# Design review: a minibinder for a KH domain-containing protein

The target is a KH domain-containing protein from a Deltaproteobacteria bacterium: MIQIILEERVEISKKIAEELIEKIGVQAKVEGYIKEGAIYIEVKTDQEGILIGKEGNVLDCLQFLINRMVNKRLMEEIKIYLDINKYKAKKVERLSKMALQLGKKVKKTGKSILIGPYNPHDRRVIHLALKNDPSLKTESLGEGELKRIKIIPTGKSL

The starting design is a 66-residue minibinder: EDEDEDDIDDALEALLSQSDESGQPISISQLQALAQAARAAEGGDSREALRALEELIRSLRAARSQ

Folding the sequences together gives this model.
Amino acid sequence: MIQIILEERVEISKKIAEELIEKIGVQAKVEGYIKEGAIYIEVKTDQEGILIGKEGNVLDCLQFLINRMVNKRLMEEIKIYLDINKYKAKKVERLSKMALQLGKKVKKTGKSILIGPYNPHDRRVIHLALKNDPSLKTESLGEGELKRIKIIPTGKSL
Amino acid sequence: EDEDEDDIDDALEALLSQSDESGQPISISQLQALAQAARAAEGGDSREALRALEELIRSLRAARSQ
């Protein structure tokens, strides 16, 4: 009973995502699963640029609209996470690797490095990548949603 | 409020219906305008929700001309 209901939620969410992507004119394969009370929709396509947009702004839009349509159809509040060709996962990995490499350079040279601008989510990824290194600190600089990050040597050792 | 949410749902339905009737794909800019309106309405910013809906309506009229 409960497992059947959960699978129906995933299938409904998957179908809503498929239909919206089709109406955009993009061919895609869509998979769905539930994890920890949220529904994850994974999309694979050769036309990812259309669905991702600049800095993922289209992906964010699609995720929001799909979540709204699903919640209306099911008459409940379920969180939907959307990813296209694993763009979000790859971006986190790239930003984390970049932050670690720049951190090494800052420690070696003793000079701060200024990077960006980045949105709040991407800044959090960078901050977290360097959080456990006491030789470094990071500061967000600027105003608004897009801010730069300064990676600063502290002079402390592990 | 409820009226803002109904307007957004009406606009979404209109966008989907236009695509079915015209055979034209839904444009990304139309979806972004709708999402902006819906986010503004959920945040209680009725002025921004109205601006985003007006932009969507203008976009729907332009698409119909093509």

The site is largely helical. Target residues L20, I24, I50, V58, C61, L62, F64, L65 and M69 form a nonpolar surface, bordered by charged residues including K23, D60, R68 and K72. The binder covers it with two helices and the loop between them. Nothing here has been tested at the bench: structures and effects on binding are all model predictions.

Each design modifies the running best, initially the starting design. Substitutions always refer to the binder.

## I8N

Relative to the running best, I8N makes a poorer predicted binder. I8, in the first helix, rests against target R68, whereas asparagine only grazes it, and the salt bridge from binder E5 to R68 also disappears. Arginine has a nonpolar stem beneath its charged tip, which isoleucine probably covers better than a polar amide does.

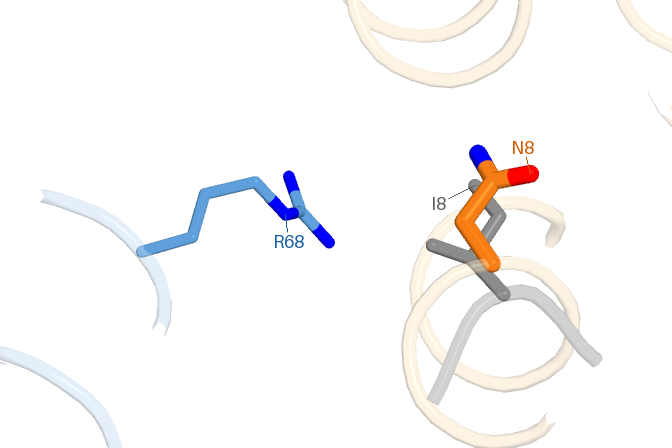
I8N beside target R68, with the old side chain in gray, the new one in orange and target residues in blue. These views use one predicted model apiece and draw its polar contacts as dashes; the text goes by what most predictions agree on, which may be fewer bonds.

## L15V

In a word, the prediction for L15V is neutral. Neither leucine nor valine at this first-helix position keeps up a contact with the target, which may be why the shorter side chain is tolerated. The starting design remains the running best.

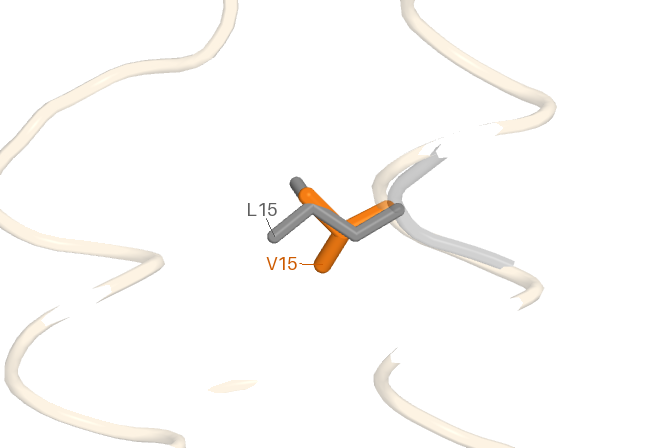
L15V, with no target residue near enough to draw.

## A38K

With A38K, predicted affinity falls below that of the running best. A38, in the second helix, sits against target F64. Lysine keeps that contact and reaches target R68, but binder E5 and D9 both lose their salt bridges to that arginine. A long, positive side chain plausibly crowds and repels R68, drawing it out of reach of its acidic partners.

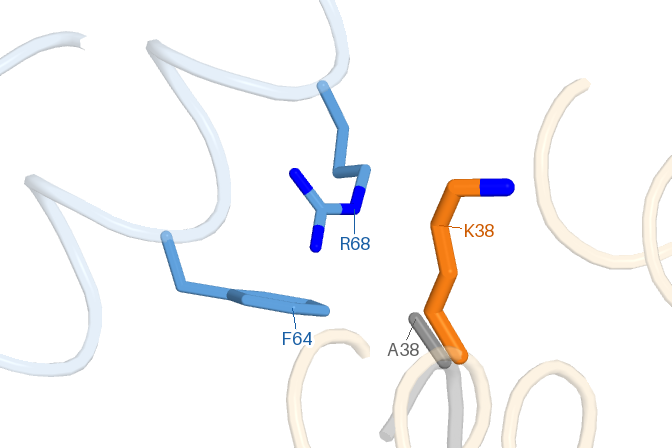
A38K with target F64 and R68.

## L34M

L34M renders the binder more potent in predicted binding. Both side chains lie against target L65 from the second helix, so the change shows up elsewhere: binder L31 gains target L62 and binder S19 gains target K23, while binder I28 loses target I24. Flexible, unbranched methionine may let the helix settle more comfortably onto the nonpolar surface. This design becomes the running best.

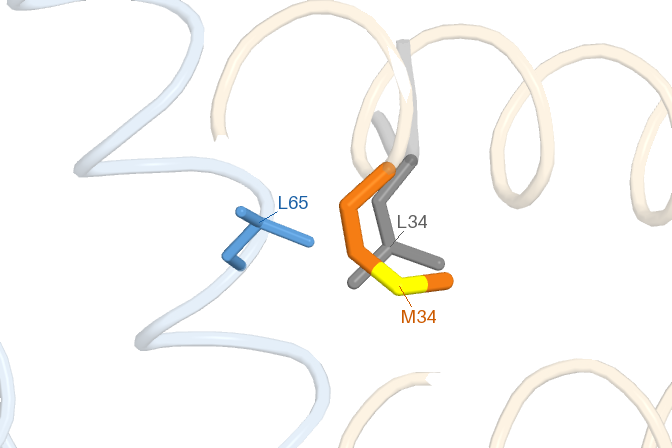
L34M with target L65.

## A38G

Think of A38G as a downgrade to predicted binding. In the running best, alanine meets target F64 and R68, while glycine only skims F64. Binder L31 also loses target L20 and L62, and binder S19 loses target K23. Removing the methyl group probably leaves a gap, and glycine tends to loosen a helix.

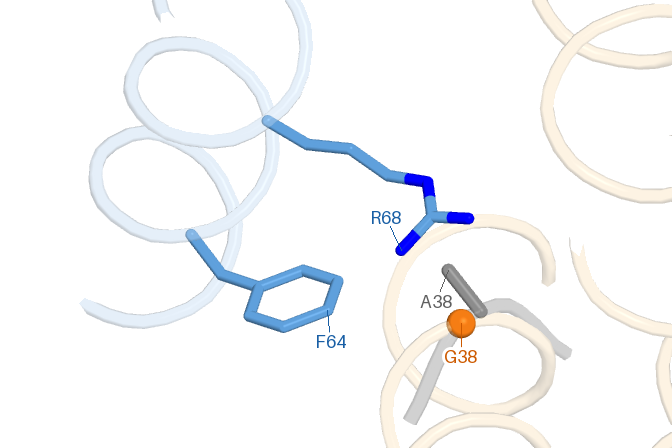
A38G with target F64 and R68.

## E5I/D9Y/I26Y/I28E

The binder bearing E5I/D9Y/I26Y/I28E is predicted to hold the target far less well than the running best. The model cannot place it reliably, so its new contacts are unknown. Beforehand, E5 pairs with target R68, D9 with R68 and K72, loop residue I26 lies along K23, and I28 meets I50 and V58. The substitutions remove acids facing positive residues, enlarge a loop side chain and put a charge against a nonpolar patch. Any of these could hurt, and their effects cannot be separated.

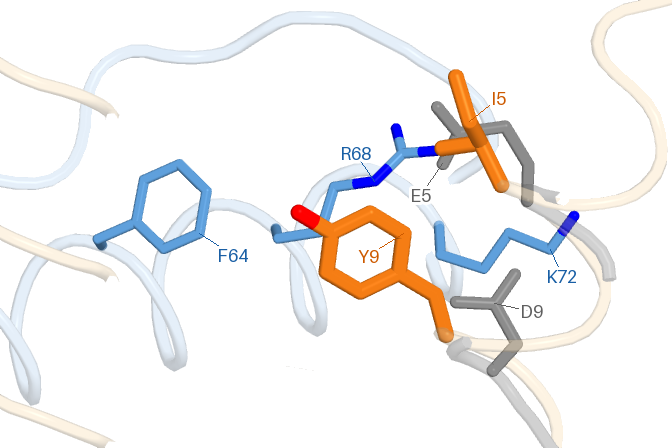
D9Y and E5I with target F64, R68 and K72.

## L16W/I26W/I28M/A35I

L16W/I26W/I28M/A35I makes a far poorer predicted binder than the running best, again without a dependable bound arrangement. Originally, L16 and I26 both contact target K23 and hydrogen-bond to it through their backbones, I28 meets target I50 and V58, and A35 fits against target C61 and L65. The replacements remain hydrophobic, but the tryptophans and isoleucine add considerable bulk. Overcrowding is a reasonable guess, though no single substitution can be blamed.

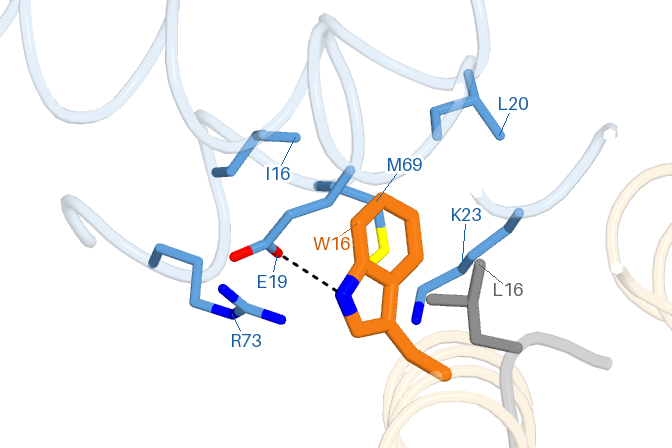
L16W with target I16, E19, L20, K23, M69 and R73.

## Q30R

The computed verdict on Q30R is much worse. Neither glutamine nor arginine at this second-helix position engages the target consistently, yet the interface shifts. Binder L16 and S19 lose target K23, and binder L31 loses target L62. New contacts join binder L12 to target L65 and binder L16 to target E19, and binder E13 forms a salt bridge with target R73. The effect appears indirect, and the contacts do not explain its size.

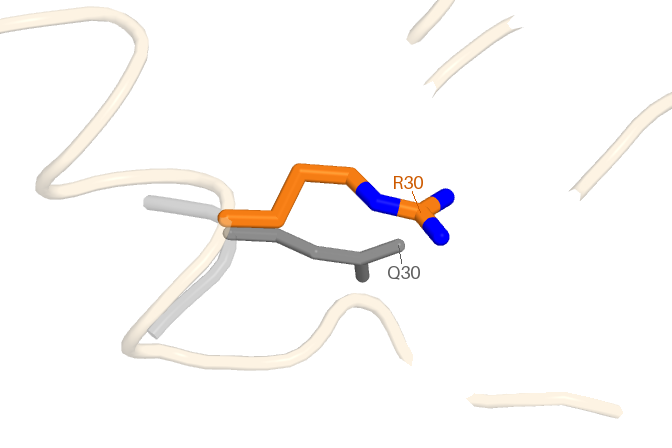
Q30R, with no target residue within drawing range.

## L31F

For the L31F variant, modelled affinity decreases relative to the running best. L31 sits in the second helix among target L20, L62 and L65. Phenylalanine keeps these and adds I24 and C61, while binder L16 gains target L20 and binder S19 loses target K23. Touching more residues does not guarantee a better fit, and the rigid ring may be too large for this space.

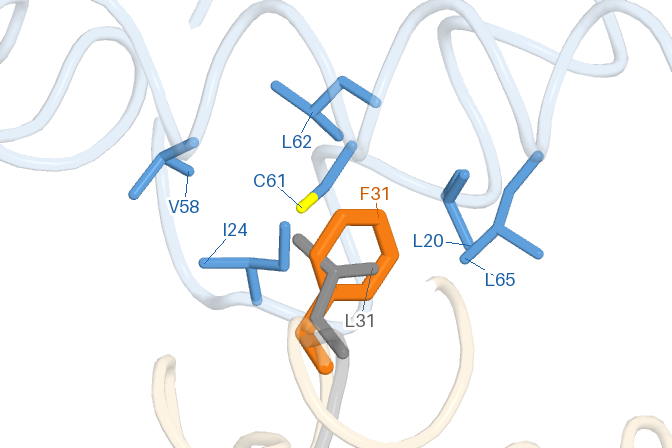
L31F with target L20, I24, V58, C61, L62 and L65.

## R39Q

R39Q leaves the binder less potent in predicted binding. From the second helix, R39 lies against target F64 and hydrogen-bonds to the backbone of target D60. Glutamine preserves the F64 contact but loses the hydrogen bond. The likely explanation is that the shorter side chain cannot reach the backbone.

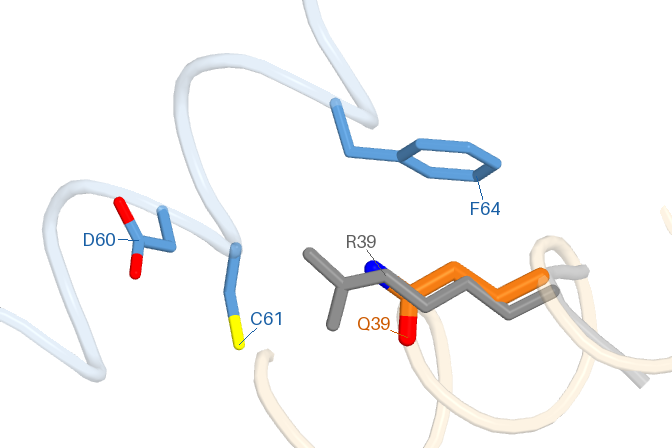
R39Q with target D60, C61 and F64.

## E5D/E13Q/S22V/Q32K

Think of E5D/E13Q/S22V/Q32K as an upgrade to predicted binding. D5 retains the salt bridge to target R68, and K32 touches target C61 as glutamine did. Positions 13 and 22, in the first helix, have no lasting target contact before or after. Binder S19 loses target K23, and binder D9 stops nestling against target K72 but keeps the salt bridge. These contacts do not explain the gain, and no substitution can be credited alone. All four are carried forward with M34 as the running best.

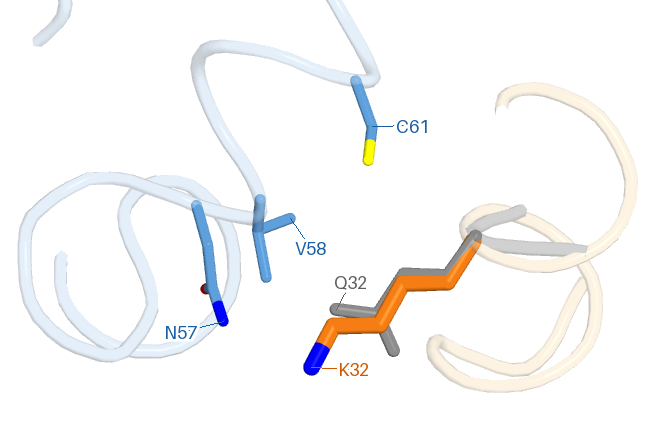
Q32K with target N57, V58 and C61.

## I26L

The binder bearing I26L is expected to stick to the target less well than the running best. Leucine keeps the loop's backbone-to-backbone hydrogen bond and side-chain contact with target K23, but loses target I24. Binder I8 and L12 lose target R68 and M69, respectively, while binder D6 and D9 gain contacts with target K72. Isoleucine branches closer to the backbone, a shape that may suit this loop better.

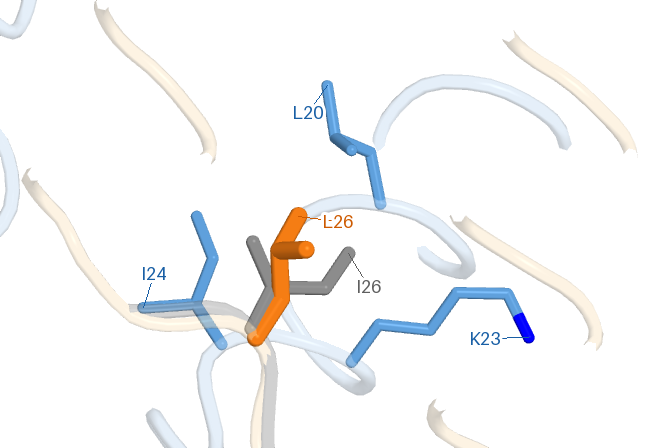
I26L with target L20, K23 and I24.

## A38F

Relative to the running best, A38F makes a far poorer predicted binder. Alanine fits against target F64, whereas with phenylalanine the model finds no trustworthy placement for the binder. Taken with the lysine result, this suggests that there is little room for a large side chain here.

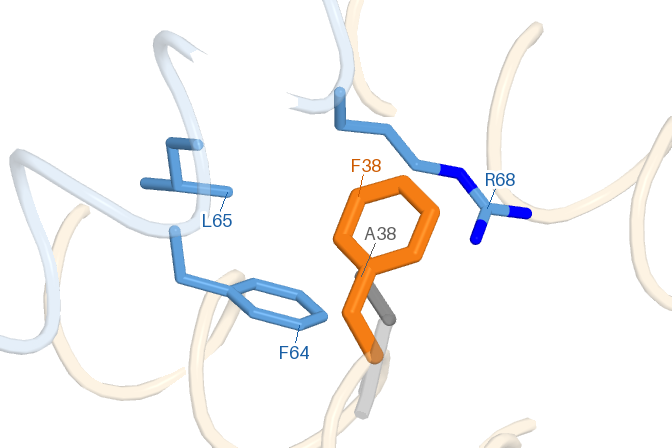
A38F with target F64, L65 and R68.

## L15V revisited

Summed up in a word, L15V is predicted to be neutral on this background too, and it is not kept. Position 15 still stays clear of steady engagement with the target. Binder I8 loses target R68, binder L12 loses target M69 and binder L16 loses its hydrogen bond to target K23, while binder D9 regains closer contact with target K72. Such peripheral contacts can evidently shift without changing the outcome, so they are weak explanations on their own.

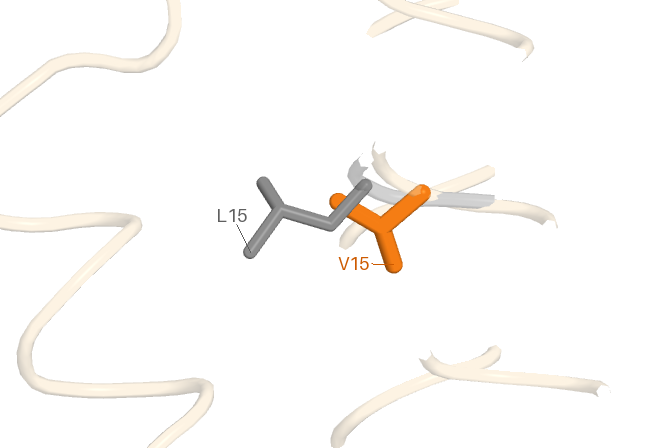
L15V in the later design, with no target residue close enough to show.

## A38G revisited

With A38G on this background, predicted affinity drops far below that of the running best. Alanine's contact with target F64 gives way to glancing contact with F64 and R68. Binder I26 loses target I24, and binder D9 gains contact with target K72. With smaller and larger residues both disfavored, alanine seems to supply about the right volume while supporting the helix.

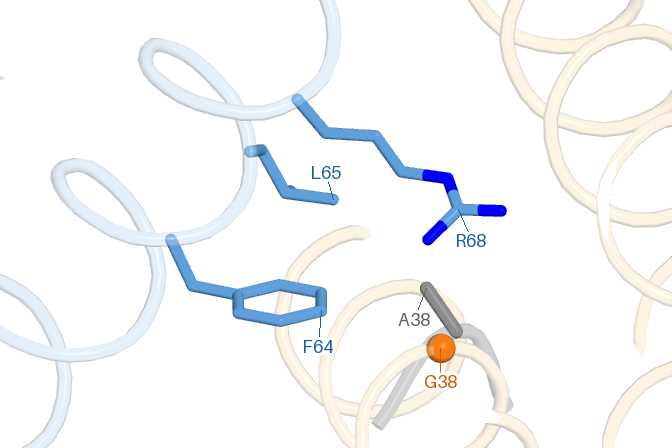
A38G in the later design, with target F64, L65 and R68.

## A41S

A41S renders the binder less potent in modelled binding. A41, in the second helix, has no persistent target contact, and serine only brushes target R68. Binder I8, L12 and I26 lose target R68, M69 and I24, respectively. Binder D6 and D9 gain contacts with target K72, and L12 gains target L65. Serine's weaker helix preference may contribute, but the contacts give no clear cause.

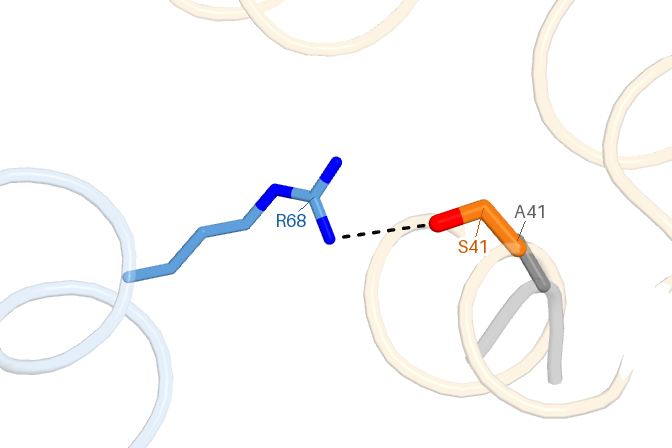
A41S with target R68.

## The resulting design

The best design overall carries E5D/E13Q/S22V/Q32K/L34M: EDEDDDDIDDALQALLSQSDEVGQPISISQLKAMAQAARAAEGGDSREALRALEELIRSLRAARSQ

It is predicted to bind far better than the starting design, and its interface is modelled with confidence.

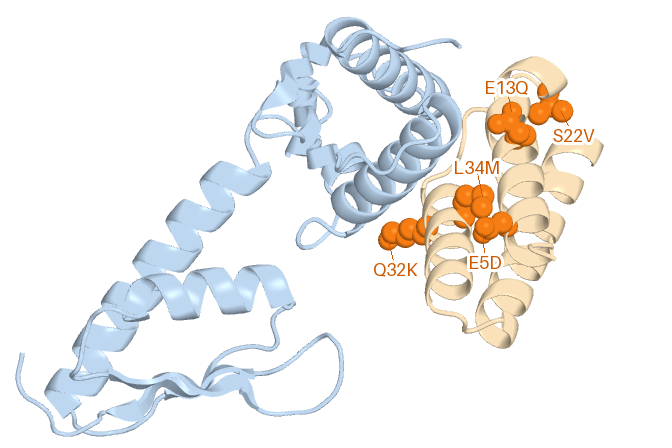
The final complex, with the target in pale blue, the binder in pale orange and side chains that differ from the start as orange spheres.

## What this target wants

The predictions favor a closely fitted, nonpolar face on the binder's second helix. I28 covers target I50 and V58, L31 meets I24, C61, L62 and L65, and A35 sits against C61 and L65. Methionine is preferred to leucine at position 34, also against L65, and leucine to phenylalanine at 31. Position 38, facing target F64, favors alanine over glycine, lysine and phenylalanine.

Around that face, the predictions favor arginine at 39 to reach the target's D60 backbone, isoleucine at 26 beside target K23 and I24, and a nonpolar residue at 8 against target R68. The best design also meets the target's positive rim with acids: D5, D9 and E42 pair with R68, D9 with K72, and D20 with K23. None of these acids is tested alone, so their support is mainly structural.

The predictions argue against extra bulk in the fitted face, a positive charge beside target R68, and glycine at 38. Positions off the interface also need care: valine is tolerated at 15, but arginine at 30 and serine at 41 both weaken predicted binding.